Mutating a minibinder against a bacterial DUF2849 domain-containing protein

Target, DUF2849 domain-containing protein: MAKKTTGLHALTGNLLADGRVVFLAINGGWSDSLDIARLARGENDAAELEAEGAEAVRANVIVDPYLVEVEVGQGQLVPVELRERMRIRGPSVNLEFNSRPNGQAAIAA

Starting binder: SEYEYEEYFNIPGLTIEVDGEEYRVLFLVRATDEDIEQDAYAWKEDGETTYKLEDLDIDDDILEELYELAREKVEEYLRNR

Predicted structure:
Amino acid sequence: MAKKTTGLHALTGNLLADGRVVFLAINGGWSDSLDIARLARGENDAAELEAEGAEAVRANVIVDPYLVEVEVGQGQLVPVELRERMRIRGPSVNLEFNSRPNGQAAIAA
Amino acid sequence: SEYEYEEYFNIPGLTIEVDGEEYRVLFLVRATDEDIEQDAYAWKEDGETTYKLEDLDIDDDILEELYELAREKVEEYLRNR
Repeated sequence: MAKKTTGLHALTGNLLADGRVVFLAINGGWSDSLDIARLARGENDAAELEAEGAEAVRANVIVDPYLVEVEVGQGQLVPVELRERMRIRGPSVNLEFNSRPNGQAAIAA
Repeated sequence: SEYEYEEYFNIPGLTIEVDGEEYRVLFLVRATDEDIEQDAYAWKEDGETTYKLEDLDIDDDILEELYELAREKVEEYLRNR
């Protein structure tokens, strides 16, 4: 079955260290904004983004990489799907627990 | 297949010790009007590998407690917004 890569896509993931939603940027770093996101159009460009995601996972930079379709809306790039727009705005909630050593859970404050 | 709401939470800040090794933990939580789903990742600060939390040598009772802590934080947030 042929893949559908007919739209404009960015590579997204969550930063490992704090879980923030990010996009691979044109400068090779990771940004929480689509403004400078590296974009893929077509199957070869998409494969390059996916390879960058796999490398970033191996380097312990991100988790859960995937392509997200984006479009231009009101002069800005935005995700096409509503769930992806909501995901970008998802809150960060820290755990504040301490634990005991010797195989017990430890929660840093 | 269409949820009335769908929210994503990132829950960092947990540190655990497994077999004398310290790991940082990240929870990613997807909450919908039907359920709450979680993934958890663990890594050493200077390590090369990210693990699924459930793949570490953690007692099942403790693992369940860790997931419940993250769930409780999400539920508390939802009650107070």

All structures and effects on binding were computed predictions, not measurements.

1. The first round tested N10K. Binder Asn10 hydrogen-bonded to target Asp18 and Ser92 and paired its backbone with target Pro91 and Val93. The predicted effect was neutral, leaving the starting design as the baseline. Lys10 kept the pairing but bonded to the backbone of target Gly90 instead, apparently an even trade.

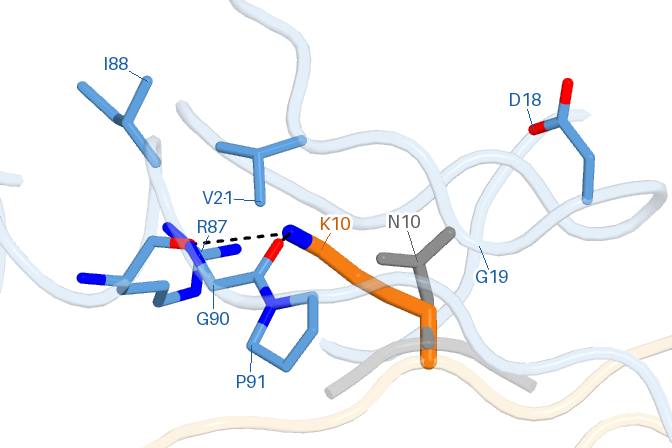
N10K near target Asp18, Gly90 and Pro91, with the old side chain gray, the new one orange and target residues blue. Each close-up shows one of several predicted models, with close polar atoms joined by dashes; the description keeps to bonds found in a majority of the models.

2. L14Y+F27W+Y41L changed two binder residues touching target Leu95, plus Tyr41, which lay against target Val63. The predicted effect was strongly negative. No reliable pose emerged; crowding around target Leu95 was one possible cause.

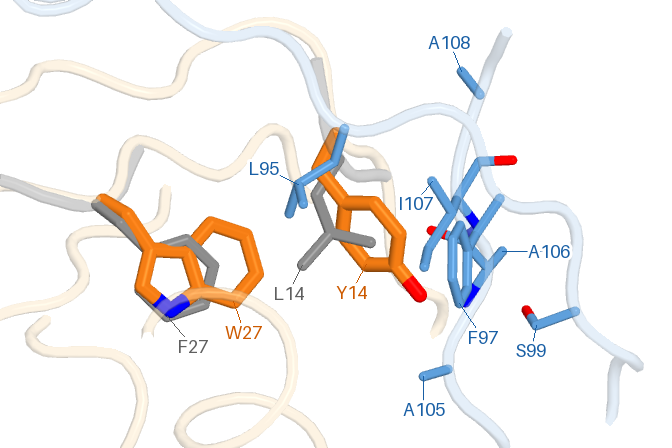
L14Y+F27W overlaid on the baseline pose, near target Leu95 and Phe97.

3. Y8W enlarged a ring on the binder's first strand that rested against target Arg87. It had a negative predicted effect. The complex became uncertain, perhaps because the broader indole fitted poorly there.

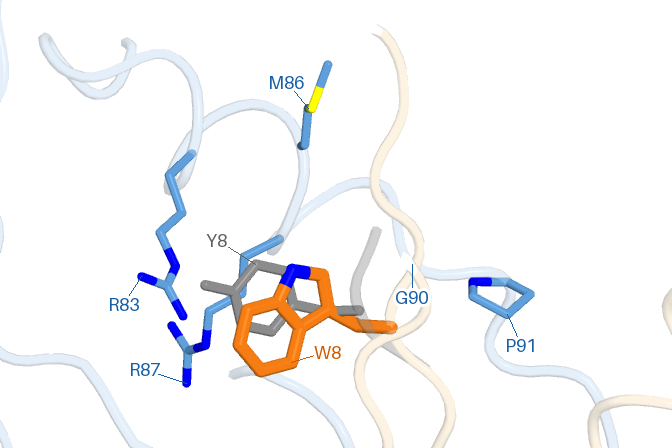
Y8W near target Met86 and Arg87.

4. In F9H+E17N, binder Phe9 had contacted target Pro91, while Glu17 only grazed target Gly103, Gln104 and Ala106. The predicted effect was negative, with no dependable pose. Polar histidine may have suited the proline less well, though neither mutation was tested alone.

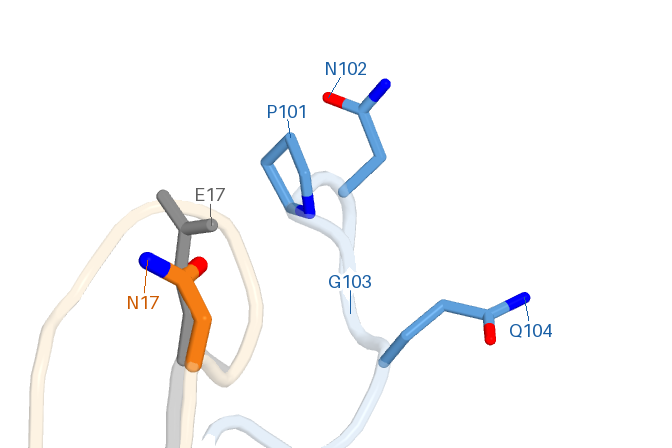
E17N overlaid on the baseline pose, near target Gly103 and Gln104.

5. L63R put a charge on the binder's helix, at a position without lasting target contact. The predicted effect was positive, and this became the baseline. Arg63 found no steady partner either, but binder Phe9 gained contact with target Val93, and binder Leu14 with target Phe97. The benefit was presumably indirect.

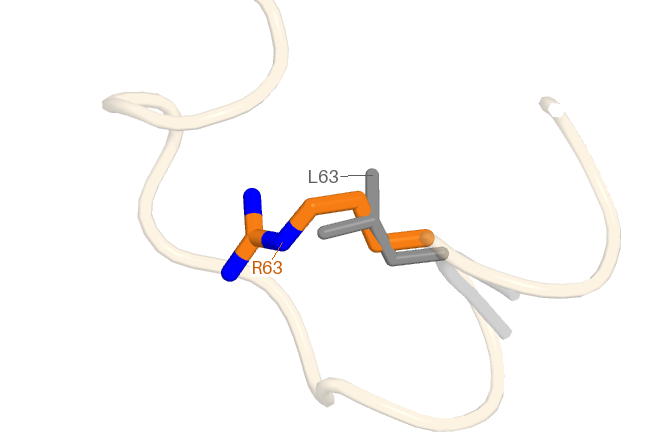
L63R with the old binder overlaid on the new pose and no target residue close enough to draw.

6. R30D reversed a charge on the binder's third strand, where Arg30 sat near the similarly charged target Arg83. A large negative effect was predicted. The binder could not be placed reliably, which the contacts did not explain.

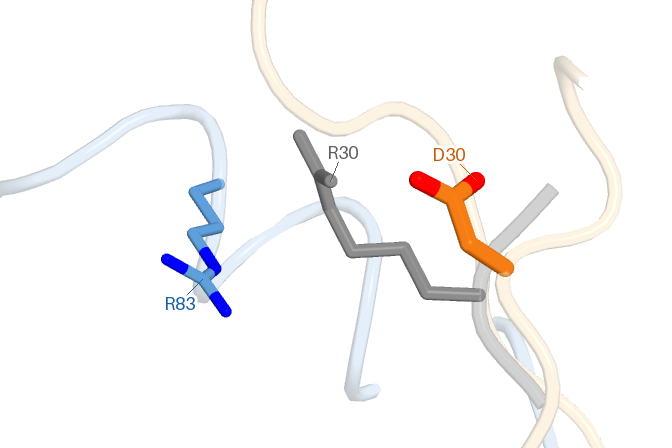
R30D overlaid on the baseline pose, near target Arg83.

7. A70R replaced a small binder helix residue that just brushed target Phe97. Its predicted effect was strongly negative, and the pose was unresolved. There may have been no room for a long, charged side chain beside that ring.

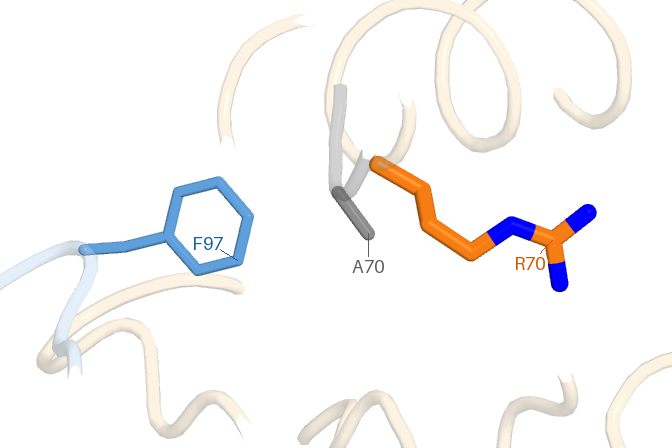
A70R overlaid on the baseline pose, near target Phe97.

8. Next came N10K+Q38M+W43Y. In this baseline, binder Asn10 bonded to the backbones of target Asp18 and Leu95, Gln38 had no steady partner, and Trp43 covered target Leu16 and Ala17. The combination's predicted effect was strongly negative. Lys10 bonded to target Gly90, Pro91 and Val93, Met38 stayed unengaged, and Tyr43 hydrogen-bonded to the backbone of target Leu16. Lost packing against target Ala17, and between binder Leu14 and target Phe97, may have contributed.

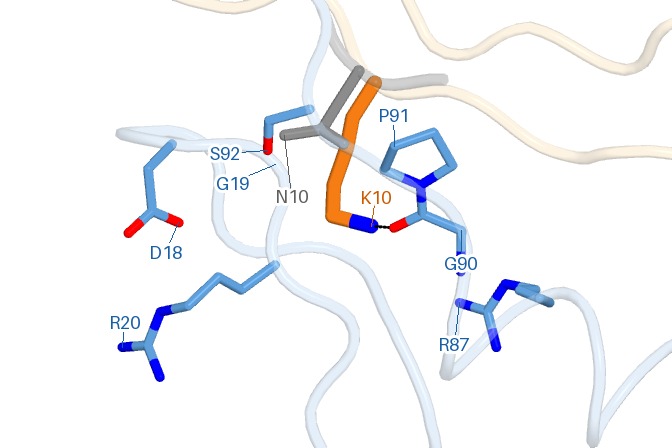
N10K near target Gly19, Arg20, Gly90 and Pro91.

9. N10L+L69V altered the same asparagine along with binder Leu69, a helix residue touching target Phe97 and Ile107. The prediction was a large negative effect, without a trustworthy pose. Leucine cannot form side-chain hydrogen bonds, and valine is shorter and less suited to helices, so either could have been responsible.

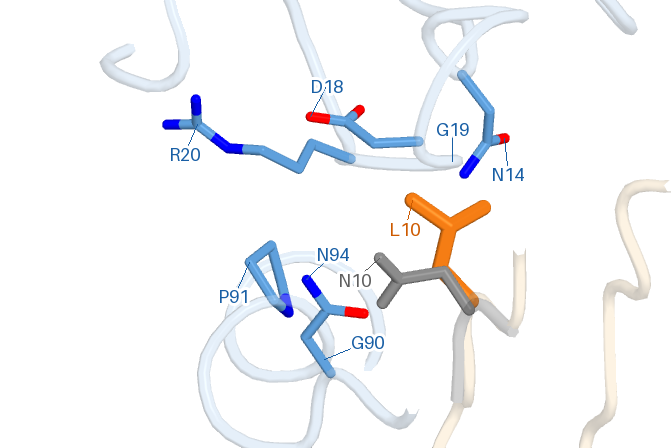
N10L overlaid on the baseline pose, near target Asp18, Gly19 and Asn94.

10. Binder Ile11, nestled against target Leu95 and Phe97, was changed by I11W. The predicted effect was strongly negative. No clear binding mode remained, suggesting that tryptophan was too bulky beside the paired backbones.

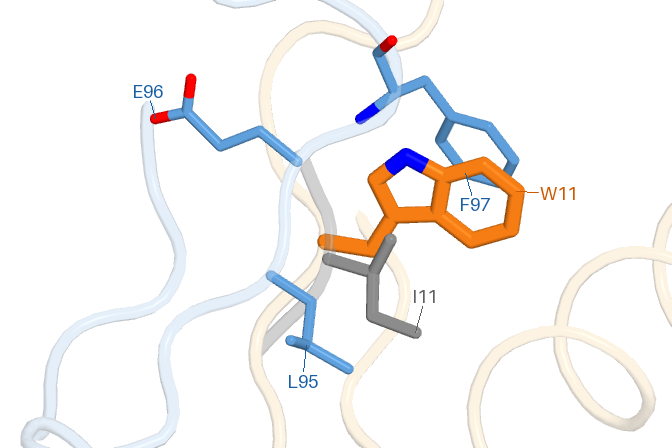
I11W overlaid on the baseline pose, near target Leu95 and Phe97.

11. N10K+D39K replaced binder Asn10, still bonded to target Asp18 and Leu95, and Asp39, a fourth-strand residue with no regular contact. With a positive predicted effect, the pair entered the baseline. Lys10 hydrogen-bonded to the backbones of target Arg87 and Gly90, Lys39 formed a salt bridge with target Asp64, and binder Ile62 reached target Ile107. Lysine's amine suits both carbonyls and carboxylates. The neutral first round pointed toward the salt bridge as the difference, but the baseline had changed and D39K was never isolated.

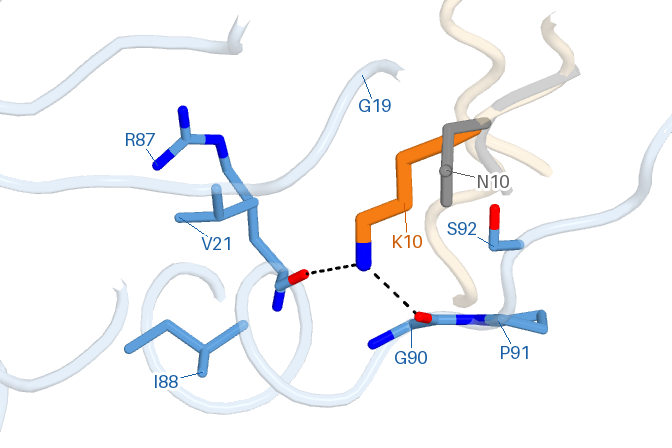
N10K near target Arg87, Gly90 and Ser92.

12. R30D was tried on the new baseline, with binder Arg30 still near target Arg83. This time the predicted effect was neutral, and the mutation was not kept. Binder Asp30 and Glu6 both formed salt bridges with target Arg83, and binder Tyr8 bonded to target Asn14. Reduced packing on target Met86 and Val93 may have offset those gains.

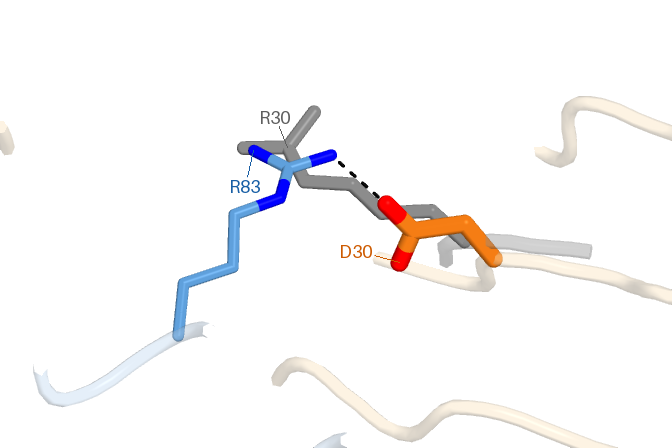
R30D beside target Arg83.

13. E22I+R30D+L66A combined that reversal with mutations at binder Glu22, which lacked a steady contact, and Leu66, which touched target Ile107. The predicted effect was positive, and all three were carried forward. None of the new residues held a target contact, even Asp30. Binder Lys10 added a bond to the backbone of target Ile88 and binder Ile62 met target Ala105, while some contacts with target Met86, Ile107 and Ala109 disappeared. The interface may have resettled, but no single mutation could be credited.

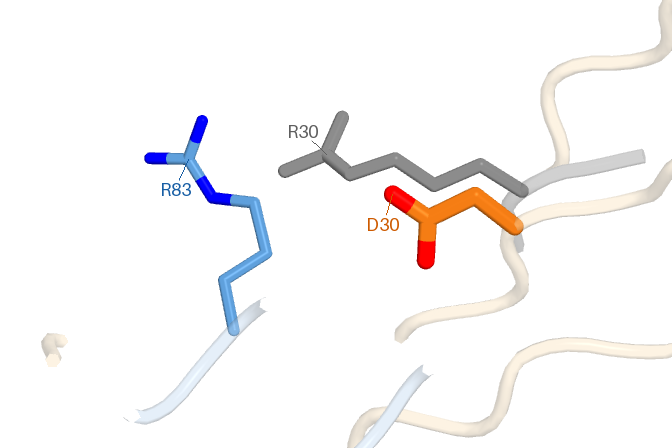
R30D with target Arg83.

14. F9G+L69W removed the binder ring lying on target Pro91 and Val93 and enlarged the leucine against target Phe97. Together they had a strongly negative predicted effect and gave no reliable complex. Glycine could have loosened the strand and left a gap, or tryptophan could have crowded the helix contact.

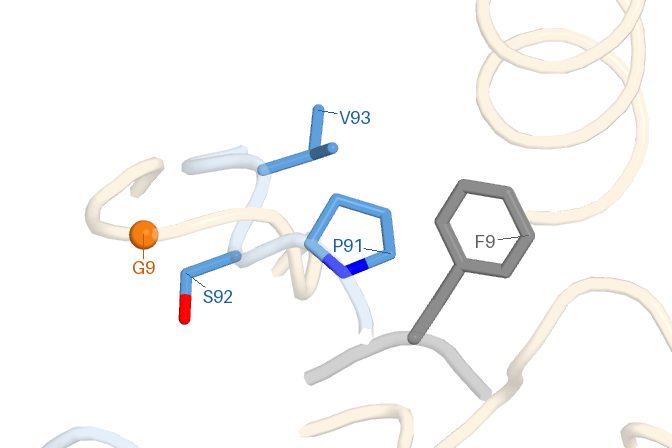
F9G overlaid on the baseline pose, near target Pro91 and Val93.

15. W43Y+D60E changed binder Trp43, over target Leu16 and Ala17, and Asp60, which had no stable partner. Essentially no effect was predicted, so the baseline stood. Tyr43 retained only target Leu16, and Glu60 remained unengaged. New bonds from binder Thr15 and Glu17 to the backbone of the target's tail possibly compensated.

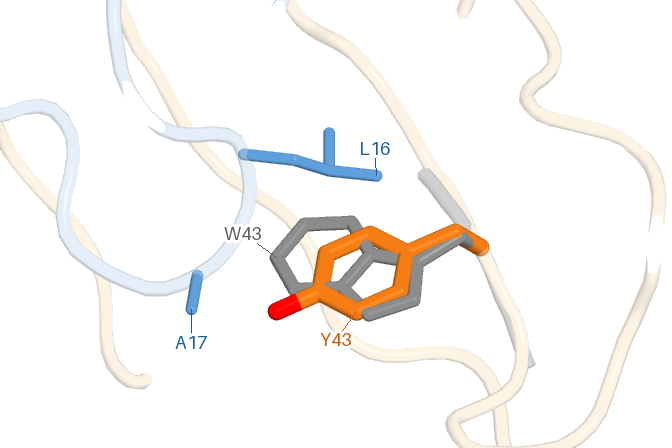
W43Y near target Leu16 and Ala17.

16. I62V trimmed a binder helix residue touching target Gly103, Gln104 and Ala105. The predicted effect was negligible, and the baseline was retained. Val62 met target Ala109 instead, suggesting that the tail could adapt.

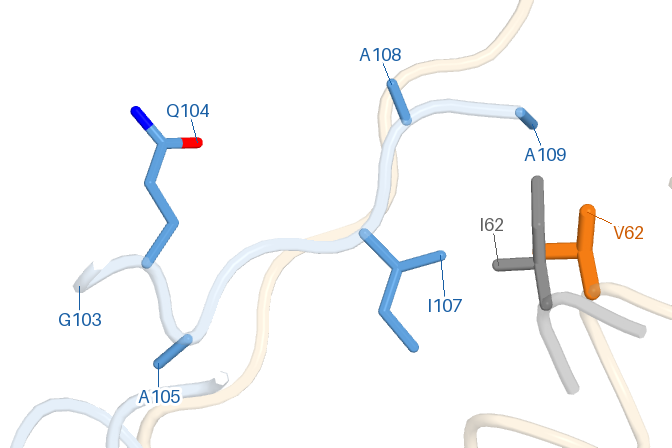
I62V near target Gly103, Ala105 and Ala109.

17. Before L69Y+Y77R, binder Leu69 rested on target Phe97 and binder Tyr77 on target Pro91. The predicted effect came out negative. Arg77 kept its partner, but Tyr69 moved to target Leu95, which lost its backbone bond with binder Pro12 and its packing with binder Phe27. The larger ring may have displaced these contacts, although Y77R could also have mattered.

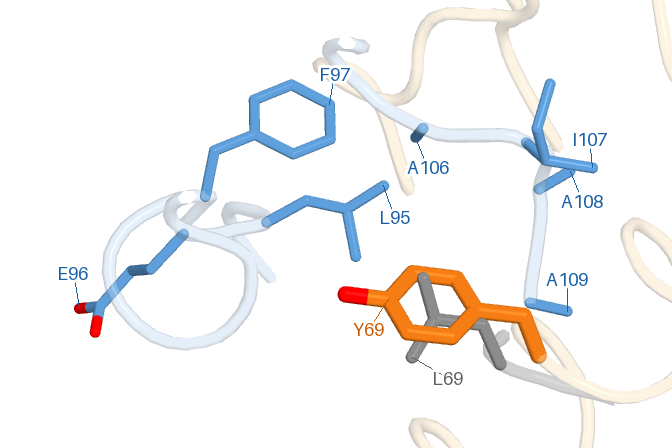
L69Y near target Leu95 and Phe97.

18. K10M+L26F+L69F replaced the binder lysine bonded to target Arg87, Ile88 and Gly90, a leucine on target Leu16 and Gly19, and the leucine on target Phe97. A large negative effect was predicted, and the pose was uncertain. Loss of the amine and added aromatic bulk were both plausible causes.

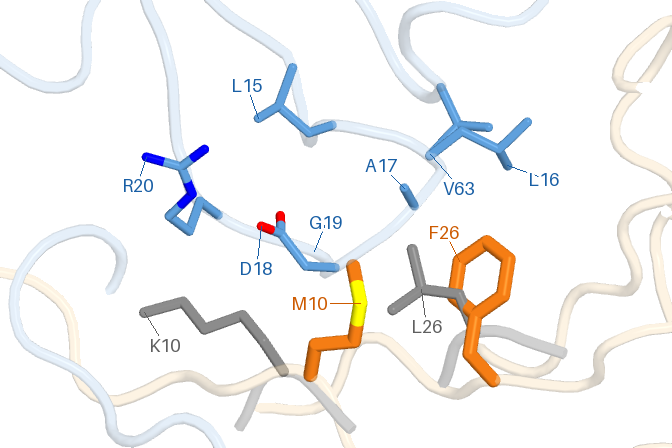
K10M+L26F overlaid on the baseline pose, near target Leu16 and Gly19.

The best design came from round 13 and carried N10K+E22I+R30D+D39K+L63R+L66A. Their combined predicted effect was strongly positive relative to the start, and the interface was modelled with confidence.

Final binder: SEYEYEEYFKIPGLTIEVDGEIYRVLFLVDATDEDIEQKAYAWKEDGETTYKLEDLDIDDDIREEAYELAREKVEEYLRNR

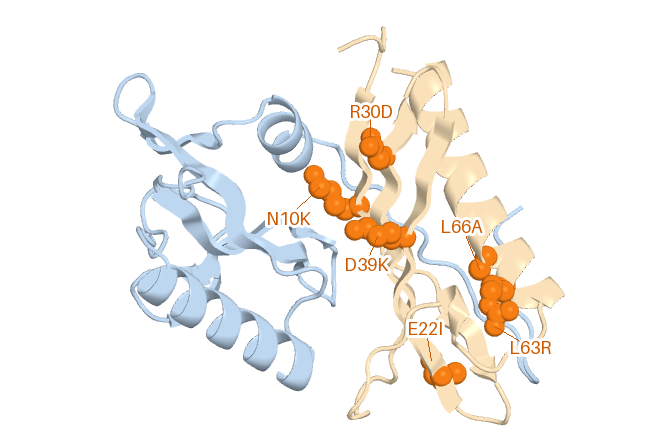
The final complex, with the target pale blue, the binder pale orange and side chains that differ from the start as orange spheres.

The predictions favored a binder whose first strand and following loop paired with the target backbone at Pro91, Val93 and Leu95. Binder position 10 appeared to need a hydrogen-bond donor. Lysine there, reaching the backbone of target Arg87, Ile88 and Gly90, was favored together with binder Lys39 opposite target Asp64.

Around this pairing, the favored designs kept aromatic binder residues at Tyr8, Phe9 and Tyr77, against target Arg87 or Pro91. They also kept medium aliphatic side chains at binder Ile11, Leu26 and Leu69, against target Leu95, Leu16 and Phe97 respectively, and a small residue at binder position 70.

The predictions argued against extra bulk around target Leu95 and Phe97: every variant adding it fared worse, though most carried other mutations. Conservative changes at binder positions 43 and 62 could be tolerated. An acid facing target Arg83 was no dependable gain, while mutations without direct contact sometimes helped, so both were best judged afresh on each baseline.